The target is a BON domain protein from Rosistilla.

Target sequence: MITETFATQIDNEPLQIRVDSVIRQHPHLRGMGIRPHAEGQNVVLSGTVRSYFIKQMAQEAVRSVPGADRVDNQIEVHW

Starting nanobody, numbered sequentially along the chain: EVQLVESGGGVVQPGGSLRLSCVASRITVSDNDMAWYRQTPGNQRDWLATILSSGSLEYADSVKGRFTVSRDNAKNTVYLQMNSLRPEDTALYYCRDLTDDYWGQGTLVTVSS

Structure prediction before any mutation:
Amino acid sequence: MITETFATQIDNEPLQIRVDSVIRQHPHLRGMGIRPHAEGQNVVLSGTVRSYFIKQMAQEAVRSVPGADRVDNQIEVHW
Amino acid sequence: EVQLVESGGGVVQPGGSLRLSCVASRITVSDNDMAWYRQTPGNQRDWLATILSSGSLEYADSVKGRFTVSRDNAKNTVYLQMNSLRPEDTALYYCRDLTDDYWGQGTLVTVSS
């Protein structure tokens, strides 16, 4: 596993803050309109992107966050 | 650029109280989600409290009941009121703009006899 080094790991930080930070700080995901929503240990990804590559990168970035046990990737891909 | 300047840190005895201030520039604190963190040497930062732009408050279990976050919109300032301080509260305290992801420089709190 390649761990992203852009986000600070803060053990007690609510999952919502952590996943928001990972998306905002990721060089390929920031500014793309990706909206993570955490509930418990589940993260739902929403938004519209222009490539499946970006959709997959968002899922992998959030999966690397401790406490994100499940990722439901609802990002839509529109050209 | 957004600037956050924390102040109010110092040396206080166990059981004491201290109020930290975070003065913001180039953002409006009432429009942003703001949070407080702390860090001890060699360790990760700990999240303490969040005040959402709506005014809703969240606290870490370790500080709930002892720490209170508030803001003064006229002064564009977020506060952290810390009561019943203990030696383990000794840390560098940071303000963070969660909306734009900016950090302040930190203010040092030392709780010691």

All structures and outcomes described here come from computation, and none has been measured in an experiment.

## Step 1: Positions 30 and 52

S30R + L52W, in CDR1 and CDR2, is predicted to be strongly beneficial. The starting nanobody has no reliable placement on the target, whereas this variant settles with W52 against the target's helical residues Q16 and I17. A broad indole ring suits both the hydrocarbon stem of a glutamine and an exposed isoleucine. Binder R30 finds no lasting partner, so W52 is the likelier contributor, although the swaps are not tested apart. Both are kept, and this design becomes the baseline.

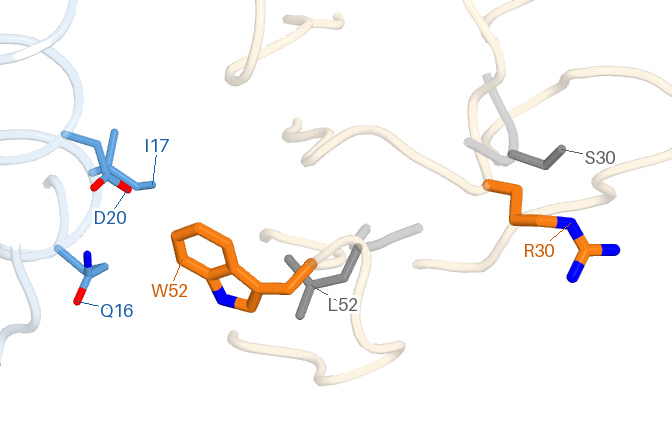
L52W and S30R with target Q16, I17 and D20, showing old side chains in gray, new ones in orange and target residues in blue. Throughout, dashed lines are the polar contacts of just the one model drawn; the description keeps to bonds found in a majority of the models.

## Step 2: Positions 28, 53 and 58

The combination T28P + S53K + E58F is predicted to be deleterious. Binder positions 28 and 53 make no consistent contact before or after. In CDR2, E58 grazes target P14, but F58 does not retain even that. Binder D33 also comes near target D20, a potentially repulsive pairing. These small differences do not clearly explain the decline, and the baseline stands.

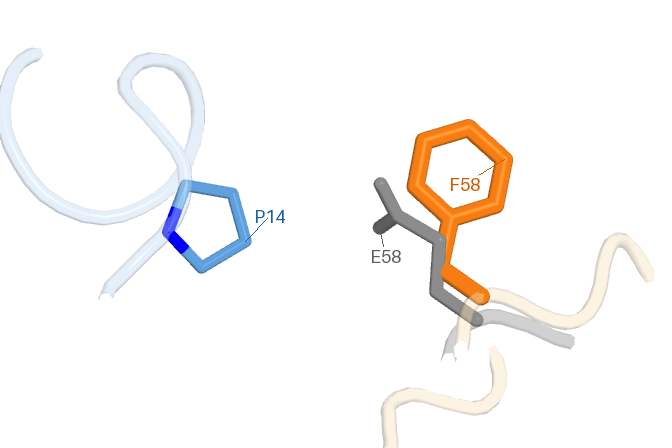
E58F shown with target P14.

## Step 3: Position 101

For D101N, in CDR3, the prediction is beneficial. The aspartate hydrogen-bonds to target Q25, and the asparagine lies against the same residue. The swap preserves size while removing a charge, and a neutral amide may be easier to shield from water beside a glutamine. Binder D33 approaches target D20 here too, so that proximity is compatible with an improvement. N101 joins the baseline.

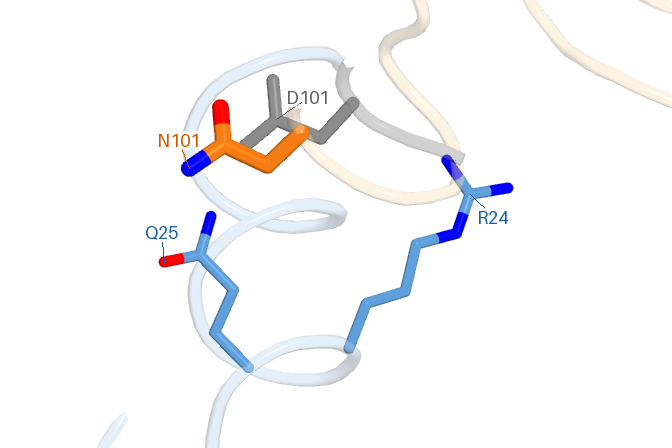
D101N beside target R24 and Q25.

## Step 4: Position 99

T99N is predicted to be neutral. In CDR3, T99 only brushes target R24, while N99 rests more fully against it. The closer fit brings no evident gain by itself, so the baseline retains threonine.

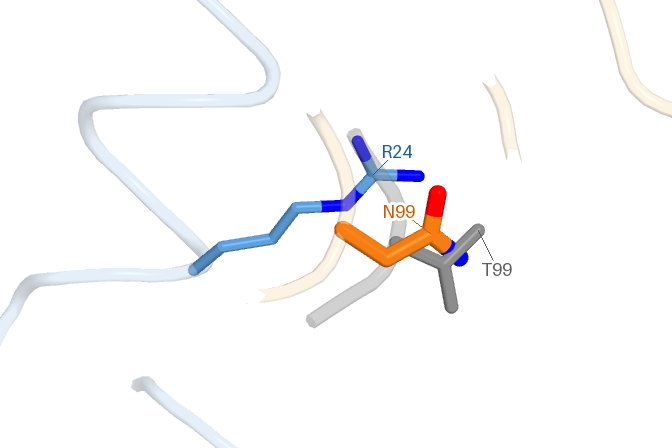
T99N next to target R24.

## Step 5: Positions 96 and 98

R96Y + L98K, both in CDR3, is predicted to be strongly deleterious. The variant has no dependable binding pose. In the baseline, R96 forms a salt bridge with target E13, and L98 covers target I17. Tyrosine cannot supply the charge for the first contact, and lysine brings a charge to the nonpolar second one. Either change could be responsible, and neither is kept.

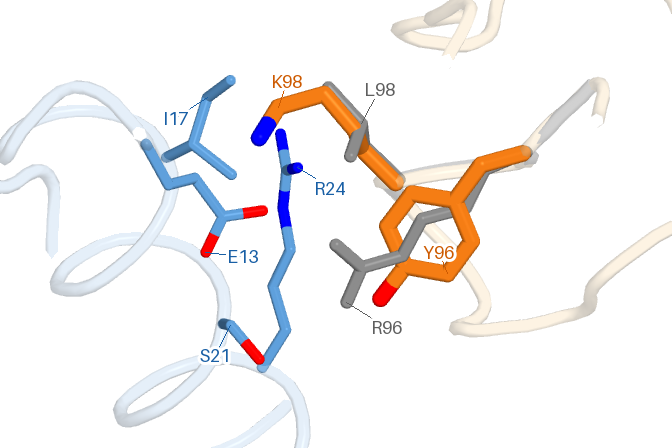
L98K and R96Y overlaid on the baseline pose, with target E13, I17, S21 and R24.

## Step 6: Positions 33, 50 and 96

Together, D33S + T50I + R96K are predicted to be highly deleterious. The model no longer places the nanobody with confidence. Baseline D33, in CDR1, forms a salt bridge with target R24, which a short, uncharged serine cannot reproduce. The other swaps enlarge T50, which lightly touches target I17, and shorten the side chain that pairs with target E13. Losing the R24 bridge is a plausible cause, but the three effects cannot be separated. The baseline is unchanged.

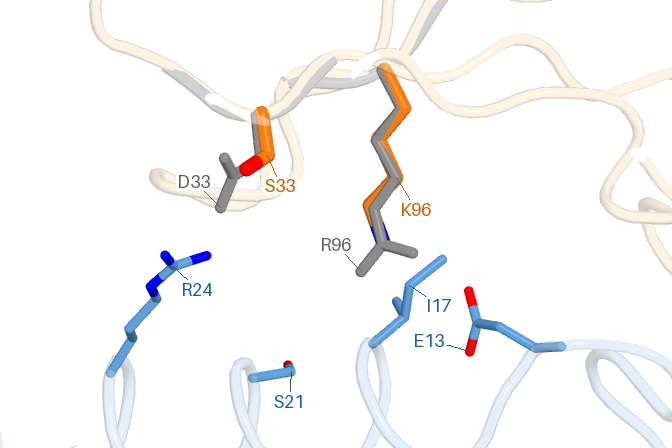
R96K and D33S overlaid on the baseline pose, with target E13, I17, S21 and R24.

## Step 7: Position 101

N101K is predicted to be strongly deleterious. This single swap removes the asparagine lying against target Q25 and leaves no credible pose. Lysine is longer and positively charged, and it might be repelled by nearby target R24. Since aspartate also does less well than asparagine, the site appears to prefer a compact, uncharged side chain. N101 stays.

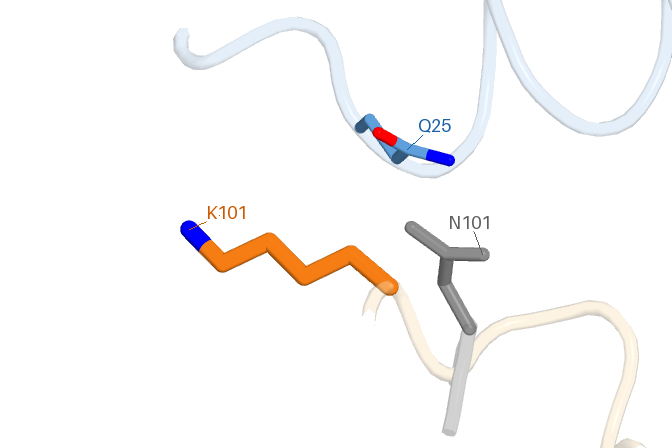
N101K overlaid on the baseline pose, with target Q25.

## Step 8: Positions 50, 96 and 99

The triple swap T50V + R96K + T99N is predicted to be beneficial. Valine has nearly the shape of threonine, with a methyl in place of the hydroxyl, and it turns a glancing contact with target I17 into proper packing. K96 gives up the salt bridge to target E13 and gains no stable replacement, so that bridge is dispensable in this setting. N99 again leans on target R24.

Because T99N alone is neutral in step 4, better nonpolar coverage of I17 is an attractive explanation, though T50V is not isolated. All three swaps enter the baseline.

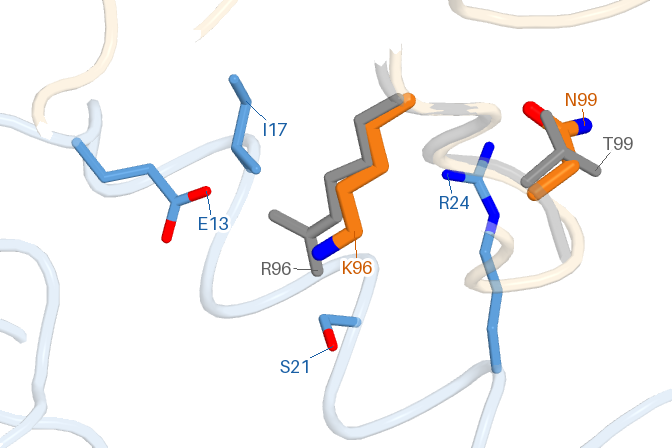
R96K and T99N with target E13, I17, S21 and R24.

## Step 9: Position 98

On its own, L98R is predicted to be deleterious. Leucine sits against target I17 and makes a backbone hydrogen bond to target R24. Arginine instead forms a salt bridge with target E13 and a hydrogen bond with target S21, and the pose shifts.

Binder D33 moves away from target D20 and exchanges its R24 salt bridge for a hydrogen bond to target Q25. In the framework, Y37 moves from target I10 to D11, while Q44 comes to rest on I10. The new polar contacts apparently do not repay the loss of the original arrangement, and L98 is retained.

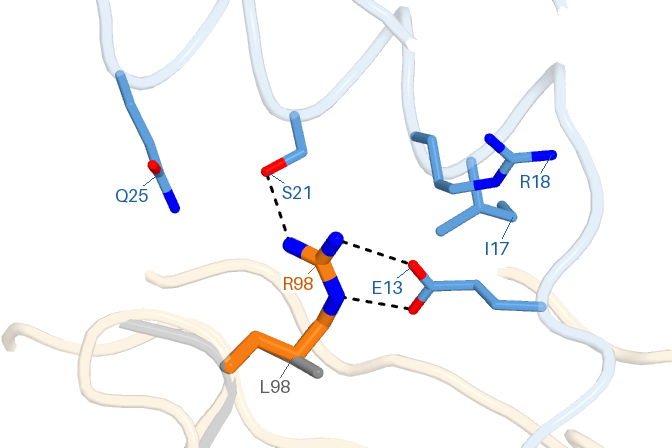
L98R with target E13, I17, R18, S21 and Q25, the old binder overlaid on the new pose.

## Step 10: Position 50

The prediction for V50P is strongly deleterious. With the valine against target I17 replaced, no trustworthy pose emerges. Proline is similar in size, but its ring restricts the backbone and removes an amide hydrogen. It may therefore distort the strand at the start of CDR2, which also carries W52. The baseline keeps V50.

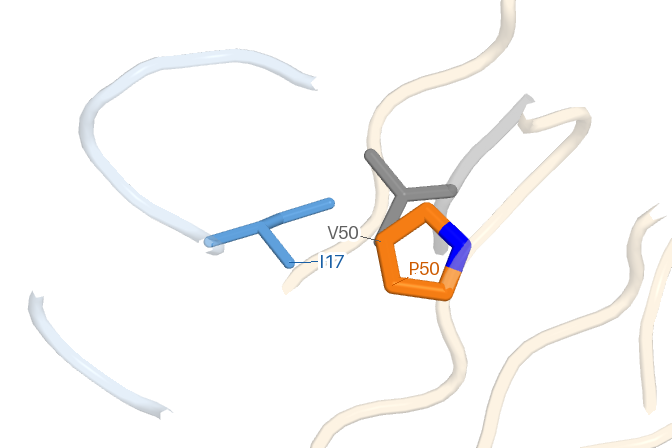
V50P near target I17.

## Step 11: Positions 33 and 98

D33E + L98W is predicted to be severely deleterious. The nanobody's position becomes uncertain. Glutamate preserves the charge that pairs with target R24 but extends it by one carbon, in a spot already close to target D20. Tryptophan keeps position 98 hydrophobic but may be too bulky for leucine's place beside target I17. Geometry could be the problem at either site, and both swaps are dropped.

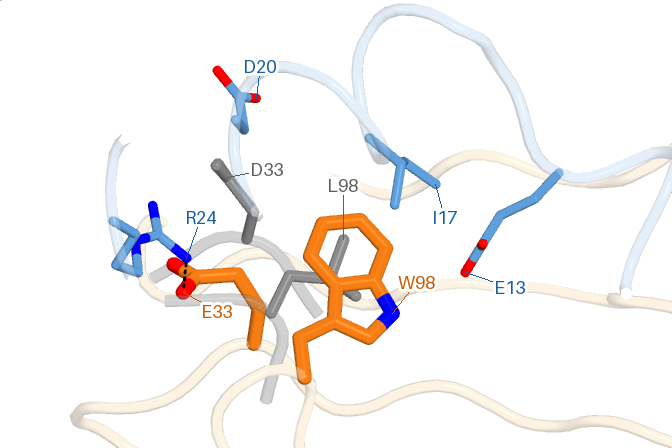
L98W and D33E with target E13, I17, D20 and R24.

## Step 12: Position 99

N99E, too, is predicted to be strongly deleterious. A glutamate beside target R24 might seem complementary, yet it only lies against the arginine, as asparagine does, without forming a salt bridge. Meanwhile, binder N101 loses its packing against target Q25. The longer, charged side chain may unsettle this stretch of CDR3 while gaining little in return. N99 remains.

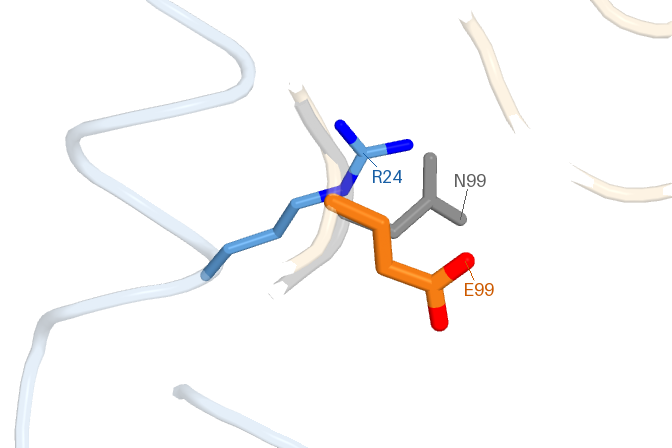
N99E beside target R24.

## Step 13: Positions 33 and 99

Pairing D33S + N99L is predicted to be highly deleterious. S33 makes no sustained contact, so the salt bridge to target R24 disappears along with the like-charge approach to target D20. L99 still rests on R24. Binder N101, which in the current baseline both lies against and hydrogen-bonds to target Q25, loses both interactions and bonds to target S21 instead. Either the missing bridge or the altered CDR3 contacts could account for the decline. The baseline holds.

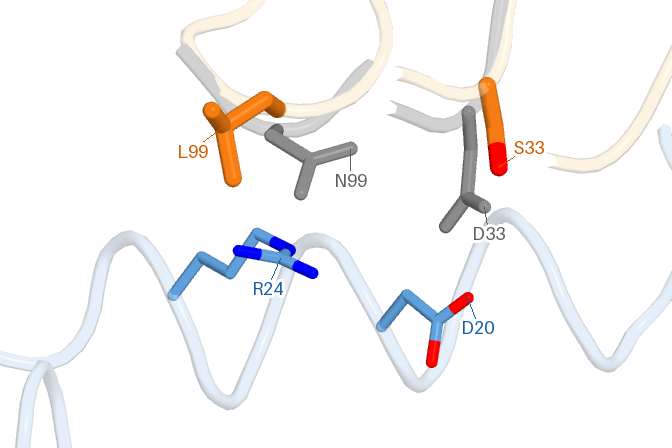
N99L and D33S with target D20 and R24.

## Step 14: Positions 33 and 99

With D33G + N99Y, the predicted effect is strongly deleterious. Glycine leaves no side chain to pair with target R24. Y99 lies along that arginine and adds a backbone hydrogen bond to target Q25, while binder K96 gains a salt bridge with target E13. However, binder N101 again leaves Q25 for target S21. The added contacts seem to be poor substitutes for those of D33 and N101, and the variant is set aside.

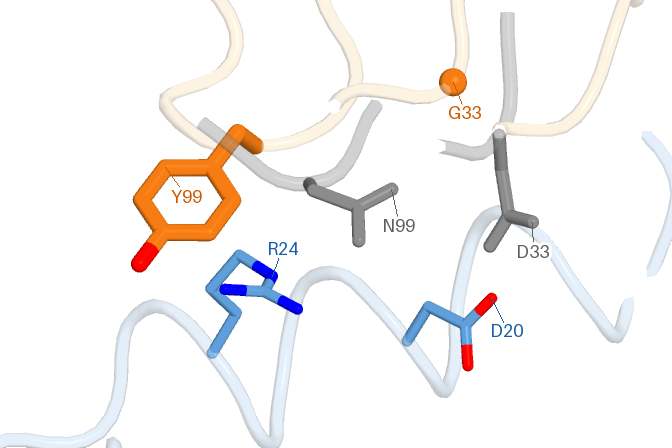
N99Y and D33G with target D20 and R24.

## Step 15: Positions 33, 50 and 99

D33L + V50A + N99G is predicted to be severely deleterious. L33 fits against target D20 and R24 but offers neither a complementary charge. A50 only just reaches target I17, and G99 merely skims the target's R24, Q25 and R30.

Elsewhere, binder W52 gains a hydrogen bond to target D20, and the backbone of L98 bonds to target S21 and Q25 instead of R24. Binder W47 loses its packing with target N12, as does N101 with Q25. The changes are too widespread to assign to one swap, and none of the three is carried forward.

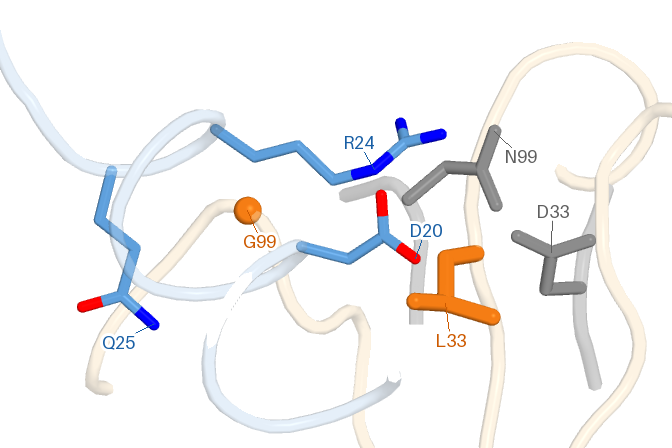
D33L and N99G with target D20, R24 and Q25.

## Step 16: Positions 33, 50 and 58

The set D33E + V50I + E58V is predicted to be strongly deleterious. No convincing pose is found. Two swaps each add one carbon at an established contact, position 33 with target R24 and position 50 with target I17. The third replaces a glutamate that only grazes target P14. Crowding is a possible cause, but D33E and isoleucine at position 50 each appear only in combinations, so the blame stays unassigned. The baseline is unchanged.

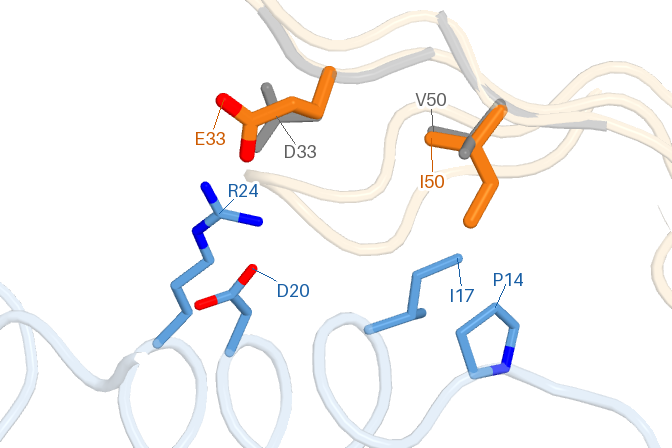
V50I and D33E overlaid on the baseline pose, with target P14, I17, D20 and R24.

## The resulting design

The best design is the baseline from step 8, carrying S30R + T50V + L52W + R96K + T99N + D101N. Its interface is modelled with confidence, and it is predicted to be a large improvement on the start.

Final sequence: EVQLVESGGGVVQPGGSLRLSCVASRITVRDNDMAWYRQTPGNQRDWLAVIWSSGSLEYADSVKGRFTVSRDNAKNTVYLQMNSLRPEDTALYYCKDLNDNYWGQGTLVTVSS

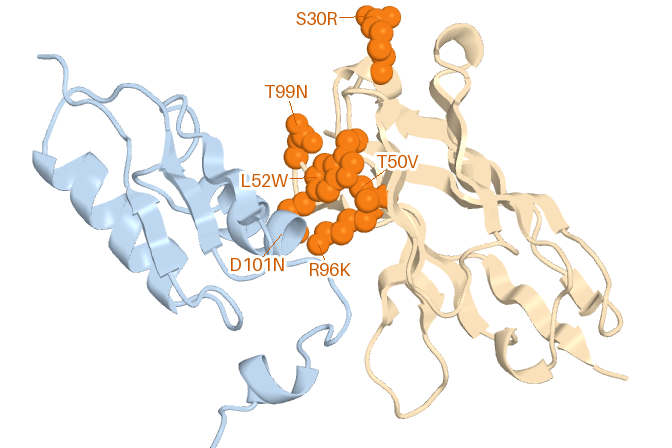
The whole final complex, with the target in pale blue, the binder in pale orange and side chains that differ from the start as orange spheres.

## What the target favors

The predictions favor a nonpolar cluster around target I17, supplied by binder W47, V50, W52 and L98. This means aromatic rings at 47 and 52, a small branched side chain at 50 and a medium aliphatic one at 98.

The unchanged framework holds the adjoining target loop. Binder Y37, R45 and W103 gather around target I10, and Y37 also hydrogen-bonds to E13. Binder Q44 bonds to target D11 and the backbone of Q9, while W47 lies across N12, E13 and P14. These contacts are modelled but never tested by a swap.

Farther along the target helix, the predictions favor short polar side chains: aspartate at binder position 33 for target R24, threonine or asparagine at 99, and asparagine at 101 for target Q25. Every variant that replaces D33 fares much worse despite its closeness to target D20, although each also carries other swaps.

The predictions argue against proline at 50, a positive charge at 98 or 101, glutamate at 99, and changes that pull N101 away from target Q25. A salt bridge to target E13 appears optional, and in these designs gaining one does not make up for disturbed contacts at I17, R24 or Q25.